Student: The target is a DUF669 domain-containing protein from Listeria, possibly just one domain of it: MKYNLSDFQSSVPEGIVLFKILEASEDCIFTKKAEEQAVIAMTLEITSPINKRLTETITSYRLFINSHDKSPFYQFLKAVSLALNSSGIDDVKELIGLGGEVDYRRVPSKNSDRTFARFSNWIIWSPPEICHQQLDHYQAEVNDWSDVDDFV

The starting design is a 91-residue minibinder: GMSFKELAKKINKKKVNPKKIVEKLKEVLEKYVDEQELDNQSVFLENLLEDGDDDEDILEKIIDFLKMLDGFDDGIEEEAEEIAKDFGLNQ

Co-folded model of the target and the binder:
Amino acid sequence: MKYNLSDFQSSVPEGIVLFKILEASEDCIFTKKAEEQAVIAMTLEITSPINKRLTETITSYRLFINSHDKSPFYQFLKAVSLALNSSGIDDVKELIGLGGEVDYRRVPSKNSDRTFARFSNWIIWSPPEICHQQLDHYQAEVNDWSDVDDFV
Amino acid sequence: GMSFKELAKKINKKKVNPKKIVEKLKEVLEKYVDEQELDNQSVFLENLLEDGDDDEDILEKIIDFLKMLDGFDDGIEEEAEEIAKDFGLNQ
């Protein structure tokens, strides 16, 4: 087929995207002898800043917990701490609902024709509920309105 | 067998090429983590390569990474010894 619409299917373009953390948990990927290796696992909703209809969900994005200042985890946690005006977090659940901008890349898998996400250069916004604006509250109300039966 | 702390000392003394060490570490980690975690660790290792001014500075940063591998998995101790063999460090 010369013009296949599926080849024009809009995935969220690589580059700067908007994100929201939907889920976050701690997990262990190596549970051996001397040291346990911990990760933070997240589900992210990403959105094209140019076309807000382009939204994808990235599940089980993991960051290897690491105190080194060049590690991806440390760089992420630094952005979180700045957004929360804190020295860190007490519970990984504090990540849920945070959003902002991040550099998104699709990395080719060696063993399949699929890709997986790489994120870098996190910019995390302070939670909107600290402002007089209730943007997240409005979005939740809009979602509730979409569930309202107009034909009740 | 050899620990990753011992490996780190030998690597630093011999001034092993840090790019070759990074590529070998990626090979080793591939046996223990999935592709996403390998990519995250690969980004970390590449950040270490880019952050250093010269090979000696980069090796010091890689040594910190190597120390983290001690206790990473029961089988990984054999990997330190194999890496040492690959770089001629096991006399």
């Amino acid at each position: 087929m010369k013009y296949n619409l599926s080849d024009f299917q809009s995935s969220v373009p690589e580059g700067i995207v908007l994100f929201k953390i939907l889920e976050a948990s701690e997990d262990c990927i190596f549970t051996k002898k001397a040291e346990e290796q911990a990760v933070i696992a997240m589900t992210l909703e990403i959105t094209s800043p140019i076309n807000k209809r382009l939204t994808e969900t990235i599940t089980s994005y993991r960051l290897f917990i690491n105190s080194h200042d060049k590690s991806p985890f440390y760089q992420f946690l630094k952005a979180v701490s700045l957004a929360l005006n804190s020295s860190g977090i007490d519970d990984v659940k504090e990540l849920i609902g945070l959003g902002g901008e991040v550099d998104y890349r699709r990395v080719p898998s060696k063993n399949s024709d699929r890709t997986f996400a790489r994120f870098s250069n996190w910019i995390i916004w302070s939670p909107p509920e600290i402002c007089h604006q209730q943007l997240d509250h409005y979005q939740a109300e809009v979602n509730d309105w979409s569930d309202v039966d107009d034909f009740v | 067998g050899m620990s990753f702390k011992e490996l780190a000392k030998k690597i630093n003394k011999k001034k092993v090429n840090p790019k070759k060490i990074v590529e070998k570490l990626k090979e080793v980690l591939e046996k223990y983590v999935d592709e996403q975690e390998l990519d995250n660790q690969s980004v970390f290792l590449e950040n270490l390569l880019e952050d250093g001014d010269d090979d000696e500075d980069i090796l010091e940063k890689i040594i910190d990474f190597l120390k983290m591998l001690d206790g990473f998995d029961d089988g990984i101790e054999e990997e330190a010894e194999e890496i040492a063999k690959d770089f001629g460090l096991n006399q």

How does it sit?

Tutor: Nothing here is measured: structures and binding effects all come from computation. The binder leans mainly on helix 3. At one end, its E35, Q36 and D39 gather around target F116. Farther along, V43 and F44 rest on target P72, while N47, L48 and D51 meet target K70. Binder E30, D34, D39 and D51 form salt bridges with target K110, R62, R118 and K70, respectively. This design is our first template, the running best against which each variant is compared.

Student: What happens with Q36E and F72Y in the binder?

Tutor: The predicted effect is negative. Binder Q36 lay against target F116, and F72, in helix 4, only grazed target Q37. The variant has no reliable placement, so its contacts cannot explain the result.

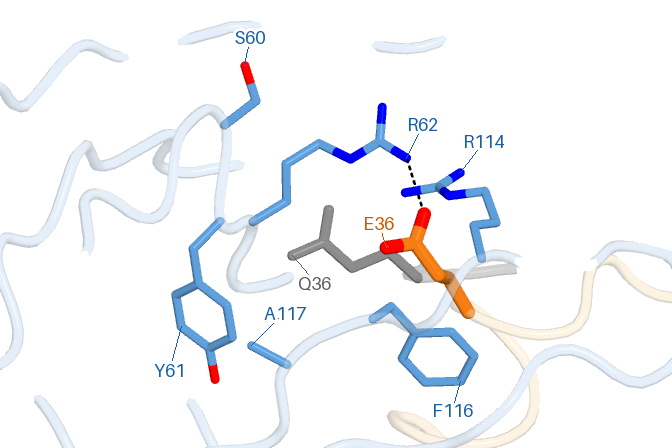
Q36E near target R62 and F116, with the old side chain gray, the new one orange and target residues blue. Dashes in these pictures mark polar contacts in a single prediction; the description keeps to bonds found in a majority of the models.

Student: And D39F with L48H?

Tutor: The calculation disfavors the pair. Phenylalanine cannot keep binder D39's salt bridge to target R118, and histidine is more polar than the leucine lying along target K70. Either might matter, but the variant's position is too uncertain to tell.

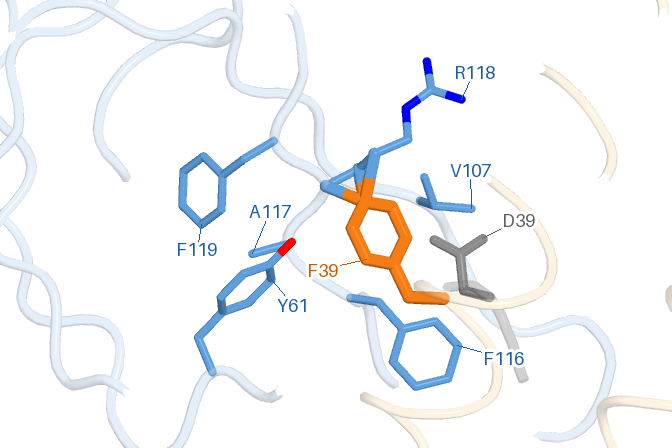
D39F beside target V107, F116 and R118.

Student: What about E35Q, D70S and E77T?

Tutor: Predicted binding is weaker, again without a trustworthy pose. Binder E35 made hydrogen bonds along target S109 to N111, whereas D70 and E77 had no lasting contact. All three edits remove negative charge, which may suit this lysine- and arginine-rich surface poorly.

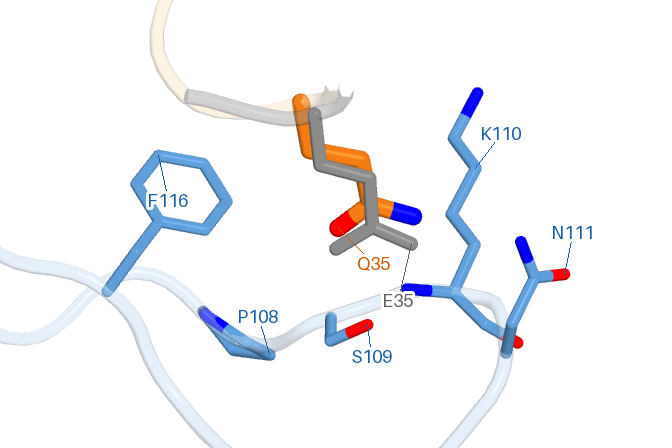
E35Q beside target S109, K110 and N111.

Student: How do E37Q and G71K fare?

Tutor: Predicted affinity is higher, and both enter the template. Binder E37, in helix 3, only brushed target I29. As glutamine it hydrogen-bonds to the target's own Q37 and rests against target F64, where a neutral amide plausibly fits better than a charge. Position 71, in helix 4, has no stable contact before or after, but the credit cannot be divided.

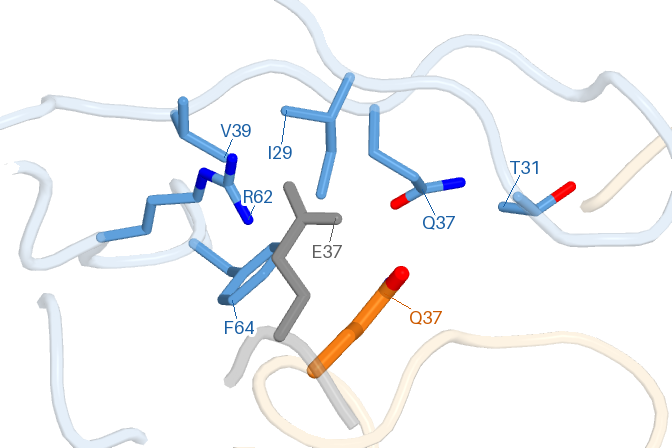
E37Q among target I29, Q37 and F64.

Student: Suppose we make V33L and E35D?

Tutor: That combination is disfavored by the calculation. Binder loop residue 33 hardly reaches the target either way. The shorter D35 keeps its hydrogen bond to target S109, but bonds to the backbone of target N111 instead of its side chain. Binder N40 also leaves target P72. These small shifts single out neither edit.

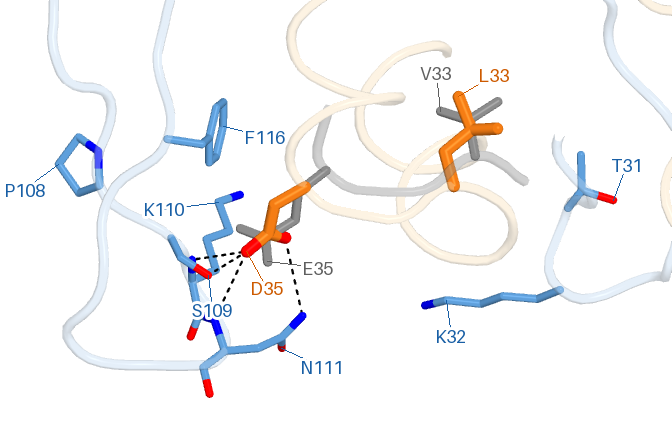
E35D and V33L with target T31, K32 and S109 to N111.

Student: What do N40Q and M68E do?

Tutor: Their predicted effect is positive, so the template takes both. Binder N40 simply sat against target F64 and P72. Glutamine, one carbon longer, hydrogen-bonds to the backbone of target R62 and F64 while touching L63 and P72. Exposed strand backbone is a natural partner for an amide. In helix 4, position 68 gives up a faint contact with target N66, and binder D70 and K71 gain backbone hydrogen bonds to target K33 and T31. Q40 looks the likelier cause, though it is not isolated.

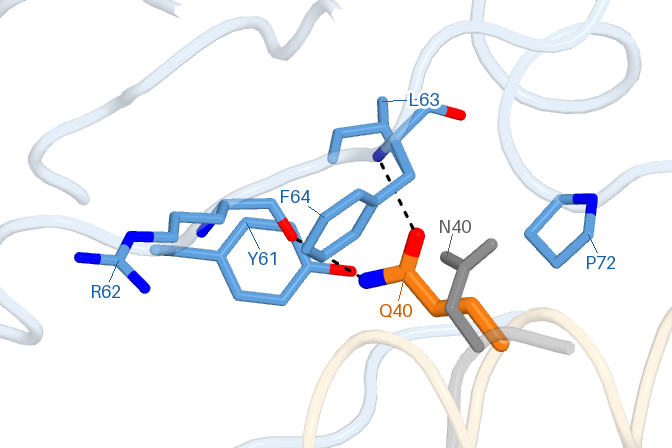
N40Q beside target R62, L63, F64 and P72.

Student: And E35D, D39E and V43E together?

Tutor: Predicted binding is stronger, and all three carry forward. Binder D35 keeps the glutamate's contacts, and E43 stays on target P72. The longer E39 retains the salt bridge to target R118 and now also lies along it. Binder Q36 gains a hydrogen bond to the target S60 backbone, while E30 trades its salt bridge with target K110 for a backbone hydrogen bond, joined by another from V33. E35D has now appeared with opposite outcomes, so its companions evidently matter.

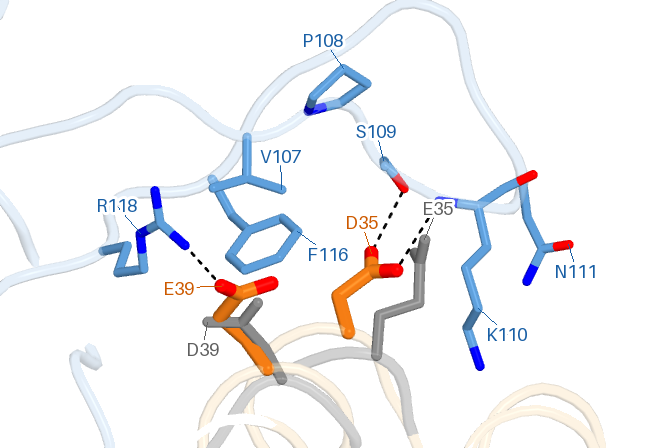
E35D and D39E near target S109, K110, F116 and R118.

Student: What about Q36E with L48I?

Tutor: Predicted affinity is far lower. Binder Q36 hydrogen-bonded to the backbone of target S60 and R62. Glutamate, which lacks the amide's donor group, loses both bonds. It forms a salt bridge with target R62, but binder D34 loses its own, suggesting that the acids compete. Meanwhile, binder I48 keeps target K70 but loses H68.

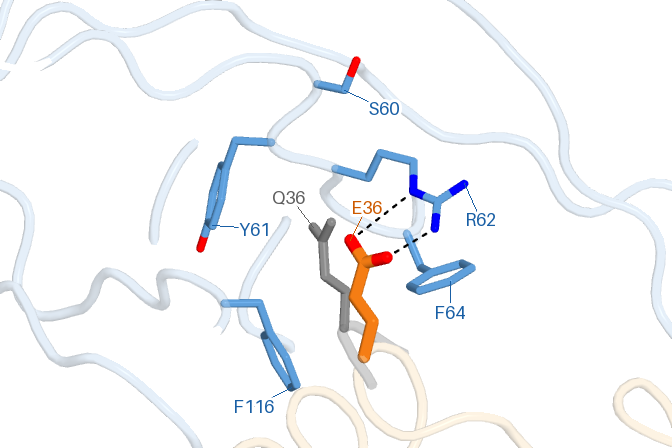
Q36E beside target S60, R62 and F116.

Student: And Q36E, L38F and L48I?

Tutor: The calculation strongly disfavors them. Binder E36 keeps a bond to the target R62 backbone, but loses target S60 and F116 and again replaces D34 as the arginine's partner. Binder L38, in helix 3, leaned on target K110, whereas phenylalanine finds no regular partner. I48 again misses target H68, and E39 switches its salt bridge from target R118 to R105.

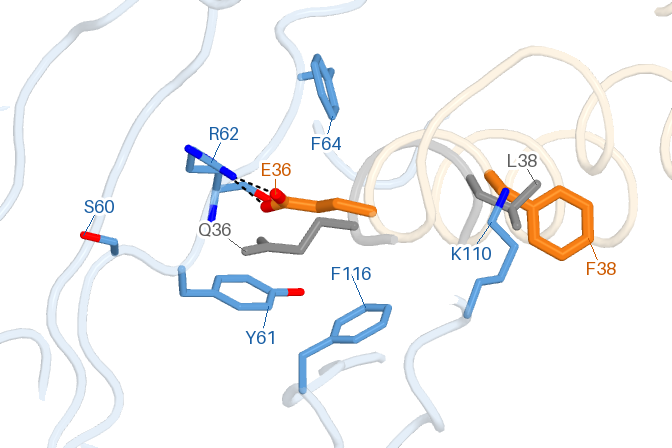
Q36E and L38F with target S60, R62, K110 and F116.

Student: How does V33L do with Q36E?

Tutor: The predicted effect is strongly negative. Binder residue 33 loses its backbone hydrogen bond to target K110 and merely skims target K32. E36 gives up both backbone bonds for the salt bridge to target R62, and binder D34 loses out once more. A new salt bridge need not be a net gain.

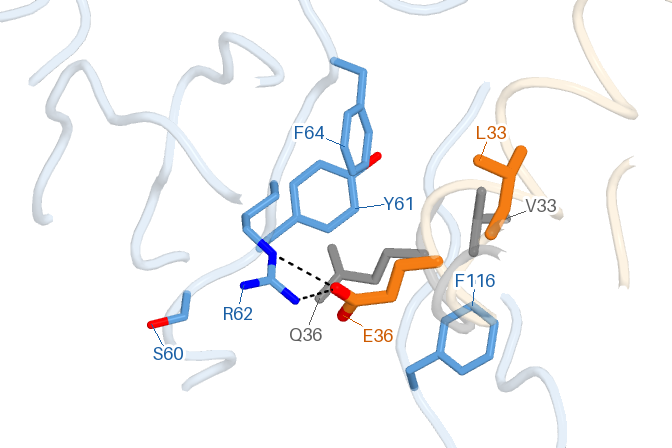
Q36E and V33L, with target S60, R62 and F116.

Student: What comes of L48I and F65Y?

Tutor: Much weaker predicted binding. Binder L48 touched target H68 and K70, but isoleucine holds neither here. Branching closer to the backbone may spoil its reach. Binder position 65, in helix 4, stays clear of the target with either ring, though tyrosine could disturb the binder's own packing.

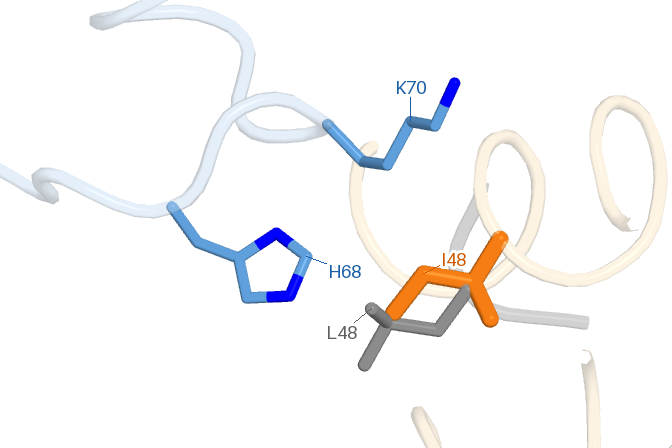
L48I beside target H68 and K70.

Student: And L38F with L48I?

Tutor: Predicted affinity is lower. Binder position 38 loses target K110, and position 48 loses target H68 while keeping K70. This pair fared worse still with Q36E added, which points to a cost from the glutamate itself, at least in that setting.

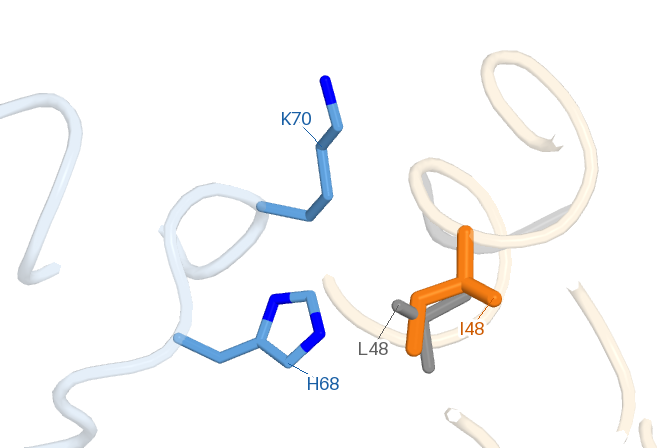
L48I with target H68 and K70.

Student: What about V33L, Q40N and K71G?

Tutor: These are heavily disfavored by the calculation, and the binder shifts position. Its residue 33 loses target K110. N40 touches target F64 but lacks glutamine's backbone hydrogen bonds, probably because it is too short. G71 drops the lysine's contacts with target T31 and E35. With so much moving, the blame cannot be assigned.

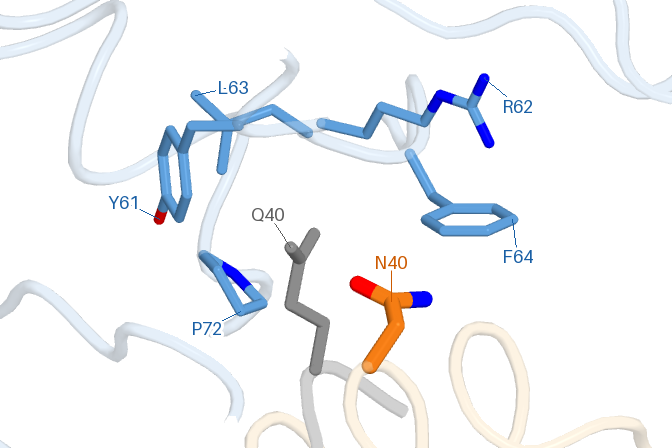
Q40N beside target R62, F64 and P72.

Student: How about Q37Y, E39A and Q40F?

Tutor: Predicted binding is far weaker. Binder Y37 still rests on target F64, but A39 cannot form the salt bridge to target R118. F40 covers target L63, F64 and P72 without hydrogen-bonding to the strand. The added rings apparently do not make up for the lost polar contacts.

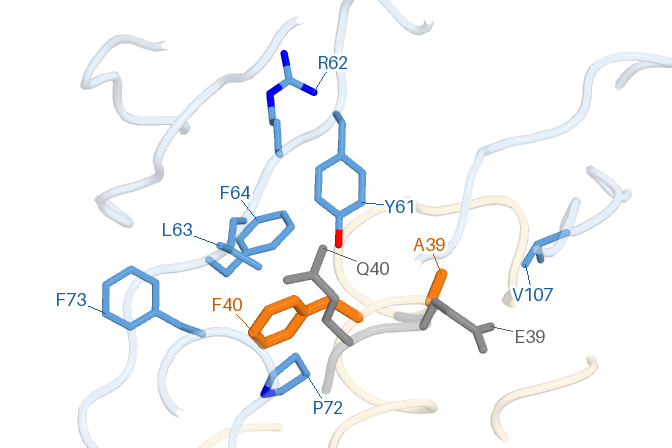
Q40F and E39A near target L63, F64, P72 and V107.

Student: And Q40V, D51W and F72A?

Tutor: The predicted effect is sharply negative. The edits remove binder Q40's amide, D51's charge opposite target K70, and the F72 ring that in the template lies on target T31 and Q37. No dependable pose emerges, so these are only candidate causes.

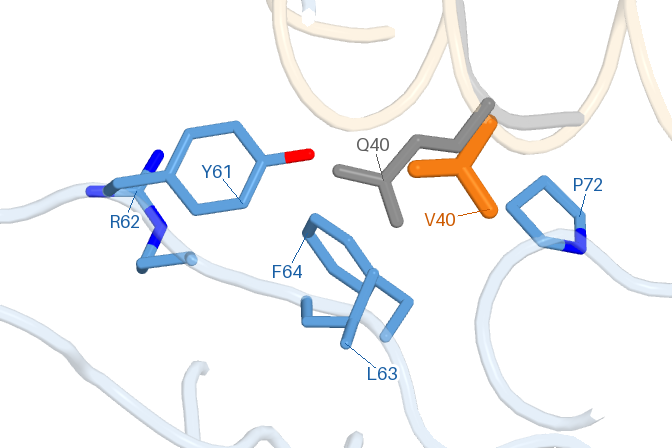
Q40V laid onto the template's pose, near target R62, F64 and P72.

Student: Which design comes out best overall?

Tutor: The template carrying E35D, E37Q, D39E, N40Q, V43E, M68E and G71K. Its modelled interface is confident, and its predicted binding is much stronger than the starting design's: GMSFKELAKKINKKKVNPKKIVEKLKEVLEKYVDDQQLEQQSEFLENLLEDGDDDEDILEKIIDFLKELDKFDDGIEEEAEEIAKDFGLNQ

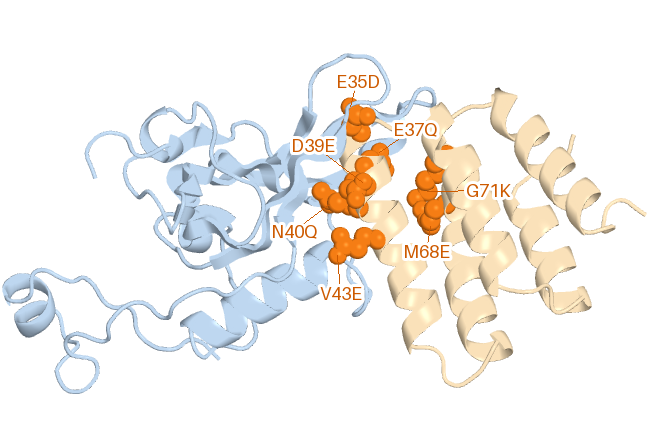
The final complex, target pale blue and binder pale orange, with side chains that differ from the start as orange spheres.

Student: So what does this target want from a binder?

Tutor: Edits came in groups, so single-position preferences are inferences. The predictions favor neutral amides at the heart of helix 3: glutamines at binder positions 36 and 40 to bond with the target backbone at S60, R62 and F64, and another at 37 against target F64.

Around them, they favor acids with separate partners: binder D34 for target R62, D35 for S109 and K110, E39 for R118, D51 for K70, and D73 and D74 for K32 and K33. Nonpolar contact comes from binder L38 on target K110, F44 and L48 around target H68 and K70, and F72 on target T31 and Q37.

They weigh against glutamate at binder position 36, shorter or nonpolar residues at 40, and losing the acid at 39. Leucine at 33, phenylalanine at 38 and isoleucine at 48 also appear only in disfavored variants.